The starting design was a nanobody modelled against a DUF551 domain-containing protein. Its CDR1, CDR2 and framework gathered around an acidic target loop, while CDR3 ran along the adjoining backbone and reached an aromatic patch. All structures and binding effects described here were computed, and none was measured.

Target sequence: MNKLELAHSYALLHMTIPQYKDVDDLELVGWAFDYAEAMLAENEKRKDKSLPEVLEEWKLDWSQAPDGANWWAMDESGRSFWFAYEPYISSEYPDEWIFNGKNHGGIGHEYWKSPNFNYQGDWKDSLRKRP

Starting nanobody: QVQLQESGGGLVQPGGSLRLSCIASGRTSSISRVGWFRQVPGKERTFVSGIRLEDDRTYYVNSVKGRFTISRDRAKNTVYLQMNSLKPEDTAVYYCAASEMNTEFGYWGQGTQVTVSS

Folding the sequences together gives this model.
């Protein structure tokens, strides 16, 4: 429910209360918007409350990625990594993302621990390429 | 530089048992996965069983579940493959392999022959 809808509901309610009959319409509208803003602010403080949240697409923060990191993925365990090269799900350990260092010059520092950025999706869908 | 040394292979009758051992040496602190692969002449190596060293989670191909058990001895830096109820189709060269976290297996032993025959 947006601020305009909340303010409209507030105004309609207060038009029916006799003790407010002498309040001019512009003042009542002002009160309604003030009330709607307070409700939305309180809802932000109480994540468990009934007001609906705006759903936003999850995104990771590439500014935290080391130089040379081009991919990100999270394992079934919730551990997540930056990778230099595109990883794939291991056939031997099917709960993990792995990369093939053999085709890229062998063993080096080609993966790094990363924050998980509070990813909440299926770990098999977690793979992201750096823009 | 990680070196892996297998032992415990040999000849056994069908239904018999063997225990393979894999001792790791060198710069082992980065190793997080140890597994067993096997190879029949003329075919590619195939995965048999593995253990994740952080939490001892174990992995098996279906054809060996219930017959093979992978385990490790932290004090001896050794991984074991206990092979029970052996069948002729288990005949192969068995390789110990190791990898770092989230990488393909890159360290390999020399292999040990297991032969299951009457």
């Amino acid at each position: 429910m947006n601020k305009l809808e909340l303010a409209h509901s507030y105004a309609l309610l207060h038009m029916t209360i006799p003790q407010y009959k002498d309040v001019d319409d512009l003042e009542l509208v002002g009160w309604a918007f003030d009330y709607a803003e307070a409700m939305l602010a309180e809802n932000e403080k109480r994540k468990d409350k009934s007001l609906p949240e705006v759903l936003e697409e999850w995104k990771l923060d590439w500014s935290q990625a080391p130089d040379g990191a081009n991919w990100w993925a999270m394992d079934e365990s919730g551990r997540s990594f930056w990778f230099a090269y595109e990883p794939y799900i291991s056939s031997e350990y099917p709960d993990e993302w792995i990369f093939n260092g053999k085709n890229h010059g062998g063993i080096g520092h080609e993966y790094w621990k990363s924050p998980n950025f509070n990813y909440q999706g299926d770990w098999k869908d977690s793979l992201r390429k750096r823009p | 530089q990680v070196q892996l040394q297998e032992s415990g292979g040999g000849l056994v009758q069908p239904g018999g048992s063997l225990r393979l051992s894999c001792i790791a040496s060198g710069r082992t602190s980065s190793i997080s996965r140890v597994g067993w692969f096997r190879q029949v002449p003329g075919k590619e190596r195939t995965f048999v069983s593995g253990i994740r060293l952080e939490d001892d989670r174990t992995y098996y191909v279906n054809s060996v579940k219930g017959r093979f058990t992978i385990s490790r001895d932290r004090a001896k830096n050794t991984v074991y493959l206990q092979m029970n109820s052996l069948k002729p189709e288990d005949t192969a060269v068995y390789y110990c392999a190791a990898s770092e976290m989230n990488t393909e297996f890159g360290y390999w032993g020399q292999g040990t022959q297991v032969t299951v025959s009457s």

Numbering is sequential along each chain and follows no antibody scheme. Binder Arg33, Phe47, Tyr59 and Phe105 surrounded target Tyr93, and binder Arg33, Arg52 and Arg57 formed salt bridges with nearby acids. Each variant was built on the best design so far, called the template.

The first variant carried Gly50Tyr in CDR2, where glycine only grazed target Tyr93. The model said this mutation greatly weakened the interface. No reliable pose emerged, perhaps because a bulky ring crowded the space occupied by the target loop.

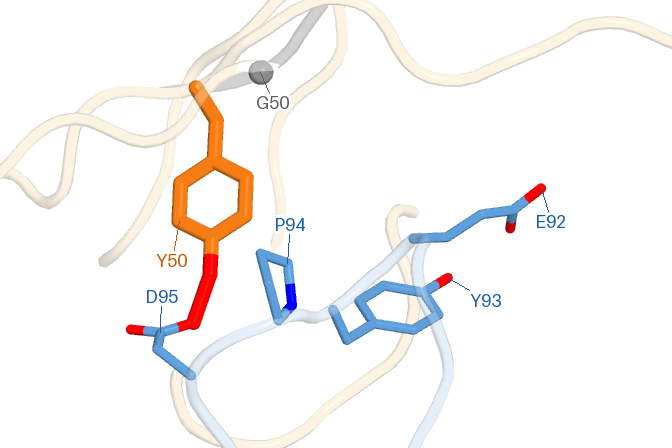
Gly50Tyr near target Glu92, Tyr93, Pro94 and Asp95, with the old residue gray, the new one orange and target residues blue. In every panel, a dashed line is a polar contact in that particular model; some don't hold up in repeat predictions, and the text doesn't count them.

Arg33Leu + Tyr59Pro changed an arginine that lay against target Tyr93 and paired with Glu96, and a tyrosine that covered target Tyr93 through Asp95 and hydrogen-bonded to Asp95. With both installed, the nanobody was predicted to be a far inferior binder. Its placement was uncertain. Leucine cannot form the salt bridge and proline can distort a strand, so either might have been responsible.

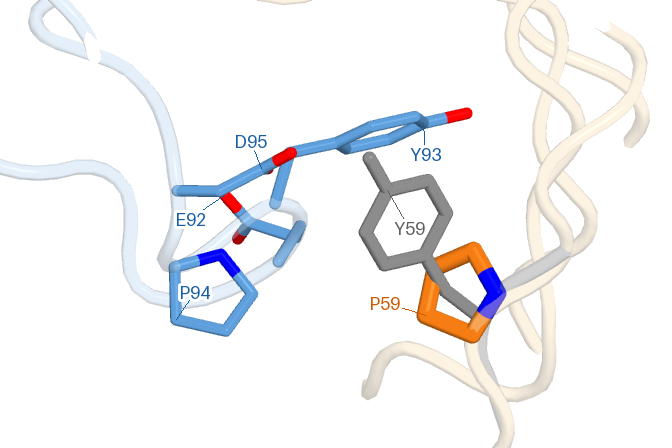
Tyr59Pro overlaid on the template's pose, near target Tyr93, Pro94 and Asp95.

Next came Val34Leu + Glu104Phe. The valine's backbone bonded to target Tyr93, while the glutamate hydrogen-bonded to target Tyr88, touched Asn100 and paired backbones with Phe99. Predicted binding was severely impaired, and no dependable pose remained. Phenylalanine may have suited these polar partners poorly, or leucine may have displaced CDR1.

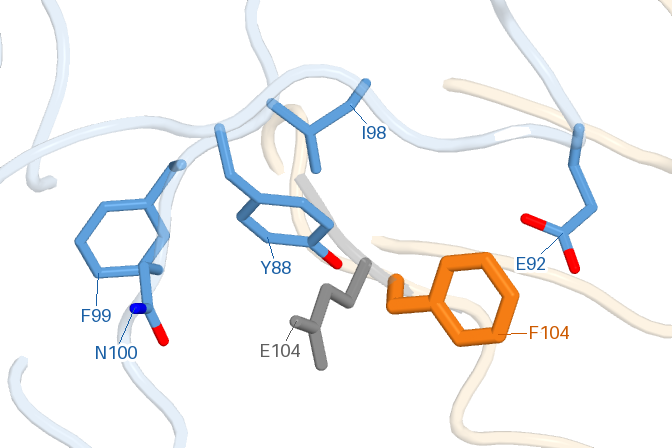
Glu104Phe near target Tyr88, Phe99 and Asn100.

In Ile51Trp + Asn102His, the isoleucine had bonded to target Tyr93 through its backbone. The asparagine had touched target Phe81 and hydrogen-bonded to Asp75 and the backbones of Trp97 and Phe99. Given these mutations, the nanobody was expected to bind about as well as the template, which was retained. The backbone bonds survived, and binder Arg52 now touched target Tyr93. Histidine lost the bond to target Asp75 but added packing against Phe83 and Tyr111, possibly an even trade.

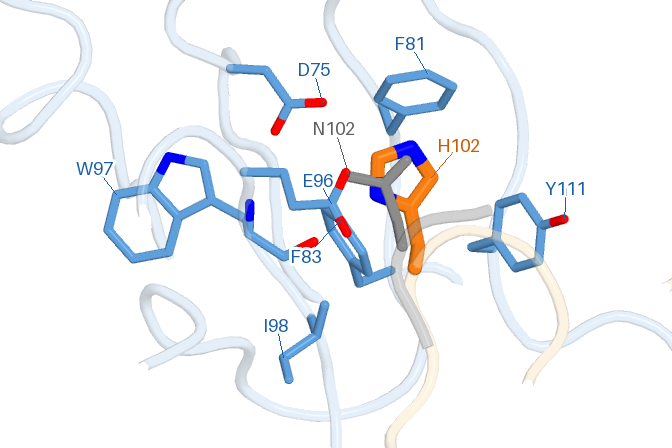
Asn102His near target Asp75, Phe81, Phe83 and Tyr111.

Glu54Gln + Phe105Thr replaced a glutamate paired with target Arg79 and a ring resting on target Glu92 and Tyr93. This variant ranked far below the template in predicted binding. It could not be placed reliably, so the lost charge and the lost aromatic surface were both plausible causes.

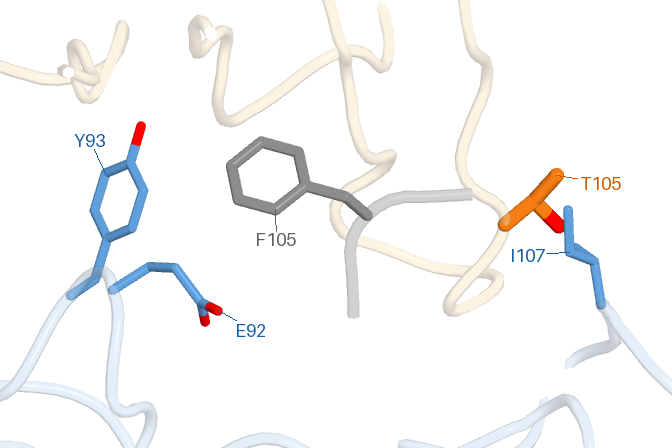
Phe105Thr overlaid on the template's pose, near target Glu92 and Tyr93.

Glu100Ile + Tyr107Phe altered CDR3, where the glutamate brushed target Ile107 and Tyr111 and the tyrosine had no consistent partner. According to the model, the interface became much weaker, with no trustworthy pose. The sparse original contacts did not explain this.

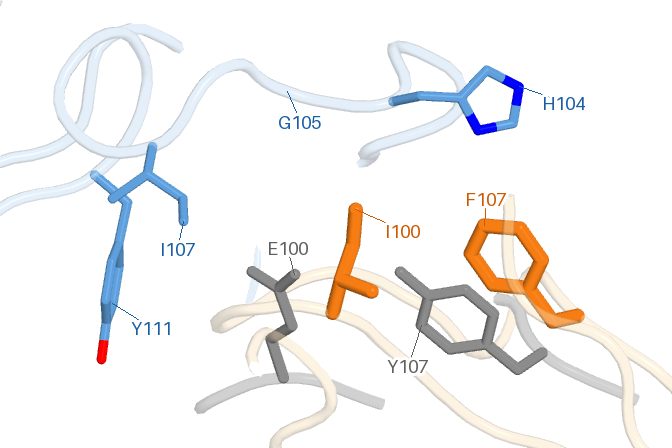
Glu100Ile + Tyr107Phe near target His104, Gly105, Ile107 and Tyr111.

Arg33Leu + Arg57Val exchanged two arginines, the first paired with target Glu96 and the second with target Glu76 and Asp95. The resulting nanobody was computed to be a much poorer binder and had no convincing placement. Removing positive charge opposite an acidic surface was a likely cause, although neither mutation was tested alone.

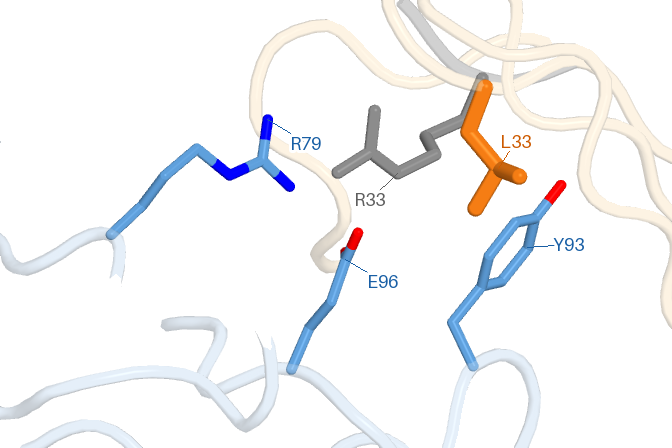
Arg33Leu overlaid on the template's pose, near target Arg79, Tyr93 and Glu96.

Met101Val shortened a CDR3 residue that lay against target Phe81 and Tyr111 and bonded to Tyr111 through its backbone. Predicted binding was essentially unchanged, and the mutation was not kept. Valine touched both rings without the hydrogen bond, suggesting that a smaller hydrophobic side chain sufficed.

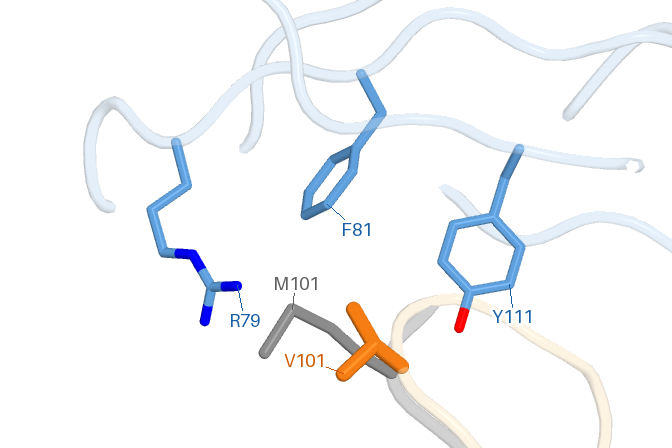
Met101Val near target Arg79, Phe81 and Tyr111.

Gly50Leu + Thr103Ile changed the glycine beside target Tyr93 and a CDR3 threonine nestled against target Phe99 and Tyr111. Given this pair, the nanobody was expected to bind far worse. No pose was credible. As with Gly50Tyr, crowding at position 50 was plausible, but the isoleucine's share remained unknown.

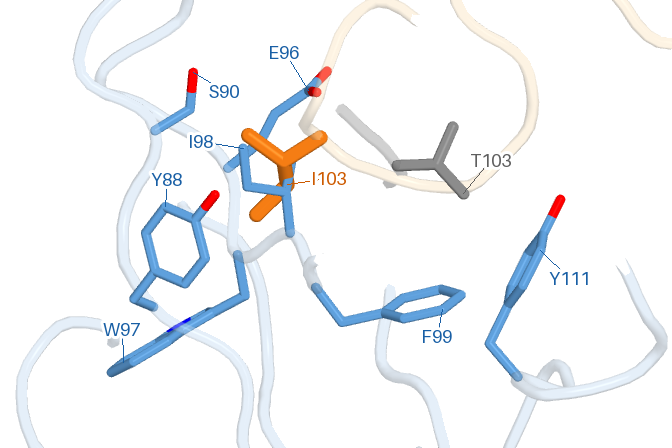
Thr103Ile overlaid on the template's pose, near target Ile98, Phe99 and Tyr111.

Arg33Tyr + Thr103Asn revisited the arginine contacting target Tyr93 and Glu96 and the threonine contacting target Phe99 and Tyr111. The prediction put this variant far below the template, without a well-defined pose. Losing the salt bridge, or setting a polar amide against aromatic rings, could have accounted for it.

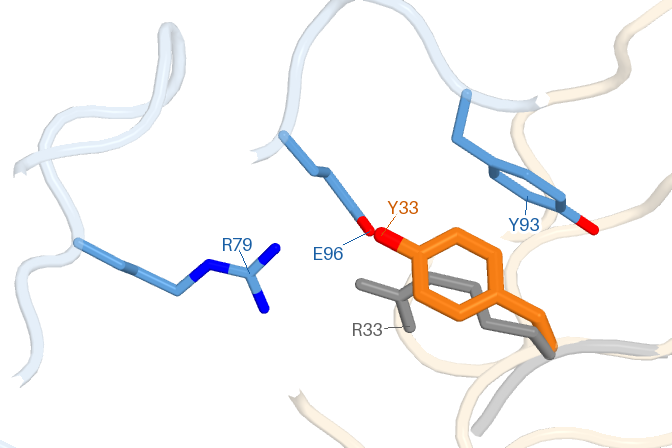
Arg33Tyr overlaid on the template's pose, near target Arg79, Tyr93 and Glu96.

Thr103Val swapped a hydroxyl for a methyl beside target Phe99 and Tyr111. The model said it strengthened the interface, and this variant became the template. Valine kept both contacts, while binder Glu100 gained a hydrogen bond to target Tyr111 and binder Glu104 reached target Ile98. A nonpolar side chain of nearly the same shape probably suited the rings better, since burying a hydroxyl costs its bonds to water.

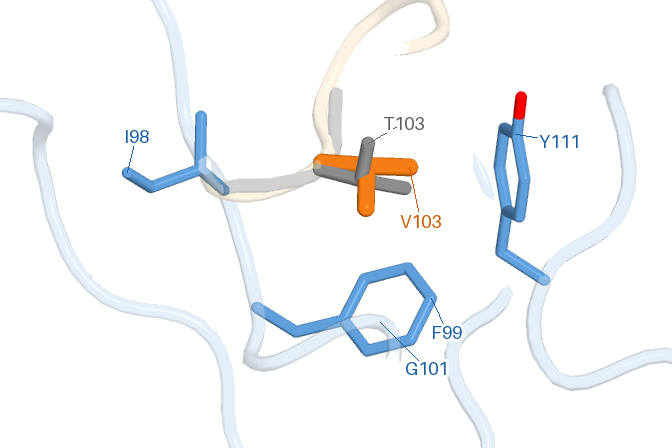
Thr103Val near target Ile98, Phe99 and Tyr111.

Tyr59His + Asn102Gly replaced the tyrosine covering target Tyr93 through Asp95 and the asparagine that reached target Asp75 and Phe81. With these installed, the nanobody was predicted to be far inferior to the new template. Its pose was unresolved. The smaller ring may have covered the loop less well, and glycine may have left a gap and loosened CDR3.

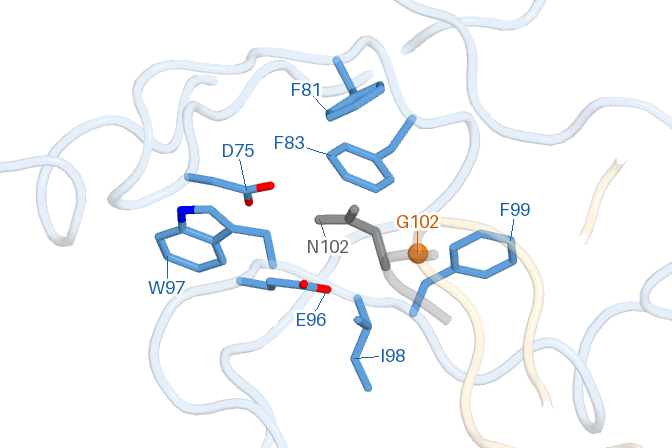
Asn102Gly near target Asp75, Phe81, Trp97 and Phe99.

Met101Gln + Asn102His changed that same asparagine and its neighbouring methionine, which in this template touched target Arg79 and Phe81 and bonded to Tyr111. Computed binding was impaired. The pose shifted, and glutamine only skimmed the target, although histidine kept the backbone bonds and packed among the aromatic rings. Binder Arg33 gained a salt bridge to target Asp95. At target Tyr93, binder Phe105 gained a backbone bond while Val34 and Phe47 lost contact. Because histidine had been tolerated earlier, the polar glutamine was the likelier cause.

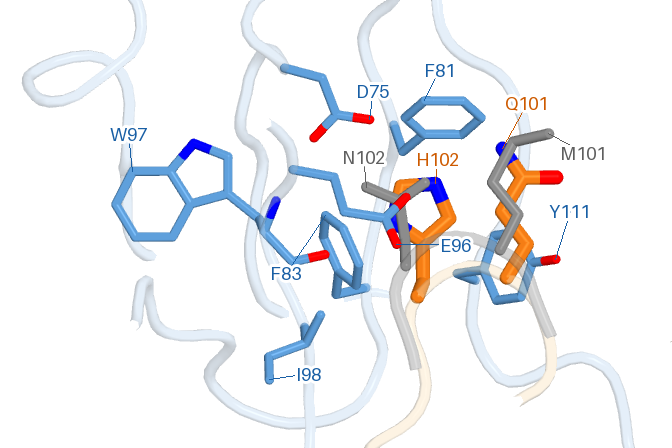
Met101Gln + Asn102His near target Phe81, Phe83, Glu96 and Tyr111.

Asn102Lys + Glu104Arg put positive charges where the old side chains had hydrogen-bonded to target Asp75 and Tyr88, respectively. The variant ranked above the template in predicted binding, and both mutations were carried forward. Lysine kept the backbone bonds, lay along target Phe81, Phe83, Phe99 and Tyr111, and formed salt bridges with Asp75 and Glu96. Arginine left target Tyr88 and hydrogen-bonded to target Asn100 and, through backbone, Asn103. Binder Arg33 also paired with target Asp95, and binder Ser99 bonded to target Tyr93 as binder Val34 and Phe47 released it. Lysine's hydrocarbon stem and charged tip seemed well matched to an aromatic pocket edged with acids, though neither mutation could be credited alone.

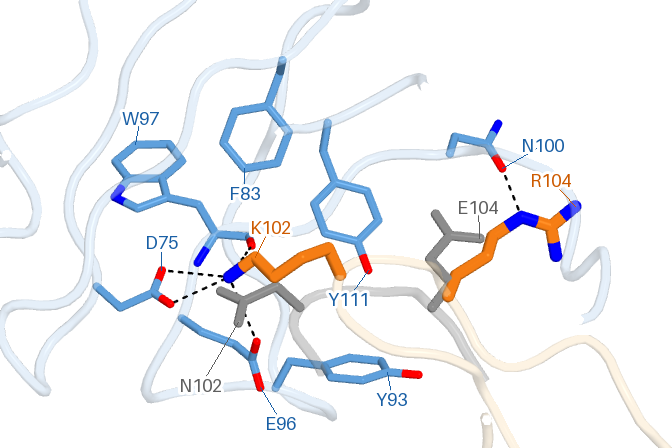
Asn102Lys + Glu104Arg near target Asp75, Phe83, Glu96, Asn100 and Tyr111.

Ser32Asn + Arg57Lys changed a CDR1 serine with no lasting contact and the arginine paired with target Glu76 and Asp95. Given both, the nanobody was expected to bind better, and they were kept. Asparagine found no steady partner, and lysine retained only the bridge to target Asp95. Binder Arg52 regained a bridge to target Glu96, while binder Arg33 and Ser99 lost their newly formed bonds. These contacts did not clearly explain the gain.

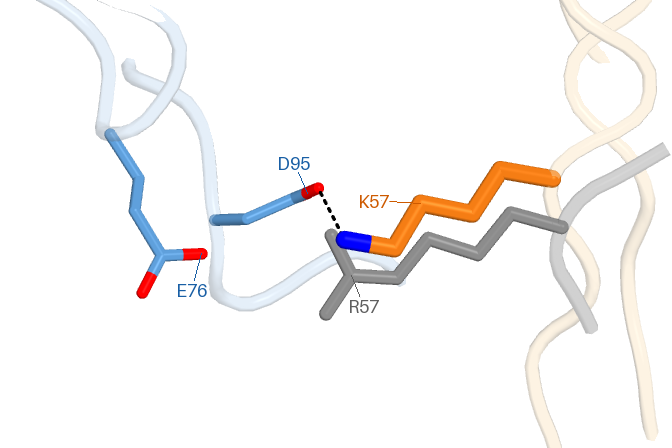
Arg57Lys near target Glu76 and Asp95.

The best design therefore carried Ser32Asn + Arg57Lys + Asn102Lys + Thr103Val + Glu104Arg. It had a confidently modelled interface and was predicted to bind far better than the start.

Final nanobody: QVQLQESGGGLVQPGGSLRLSCIASGRTSSINRVGWFRQVPGKERTFVSGIRLEDDKTYYVNSVKGRFTISRDRAKNTVYLQMNSLKPEDTAVYYCAASEMKVRFGYWGQGTQVTVSS

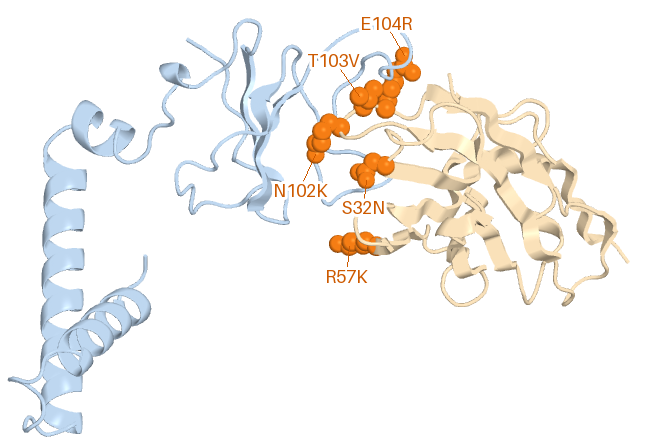
The final complex, with the target pale blue, the binder pale orange and the mutated side chains as orange spheres.

Overall, the predictions favored a binder that held both the acidic loop and the aromatic patch. At the loop, this meant keeping binder Phe47, Tyr59 and Phe105 around target Tyr93, with glycine at position 50. It also meant positive side chains at binder positions 33, 52 and 57, and Glu54 opposite target Arg79.

In CDR3, the predictions favored backbone bonds to target Trp97 and Phe99, a hydrophobic methionine or valine at binder position 101, valine at 103, and lysine at 102 together with arginine at 104. They disfavored bulk at 50 and variants that removed the charges facing the loop, replaced the rings at 59 or 105, put polar amides at 101 or 103, or combined Glu100Ile with Tyr107Phe. Most of these cautions came from paired mutations, so they applied more firmly to the combinations than to any single residue.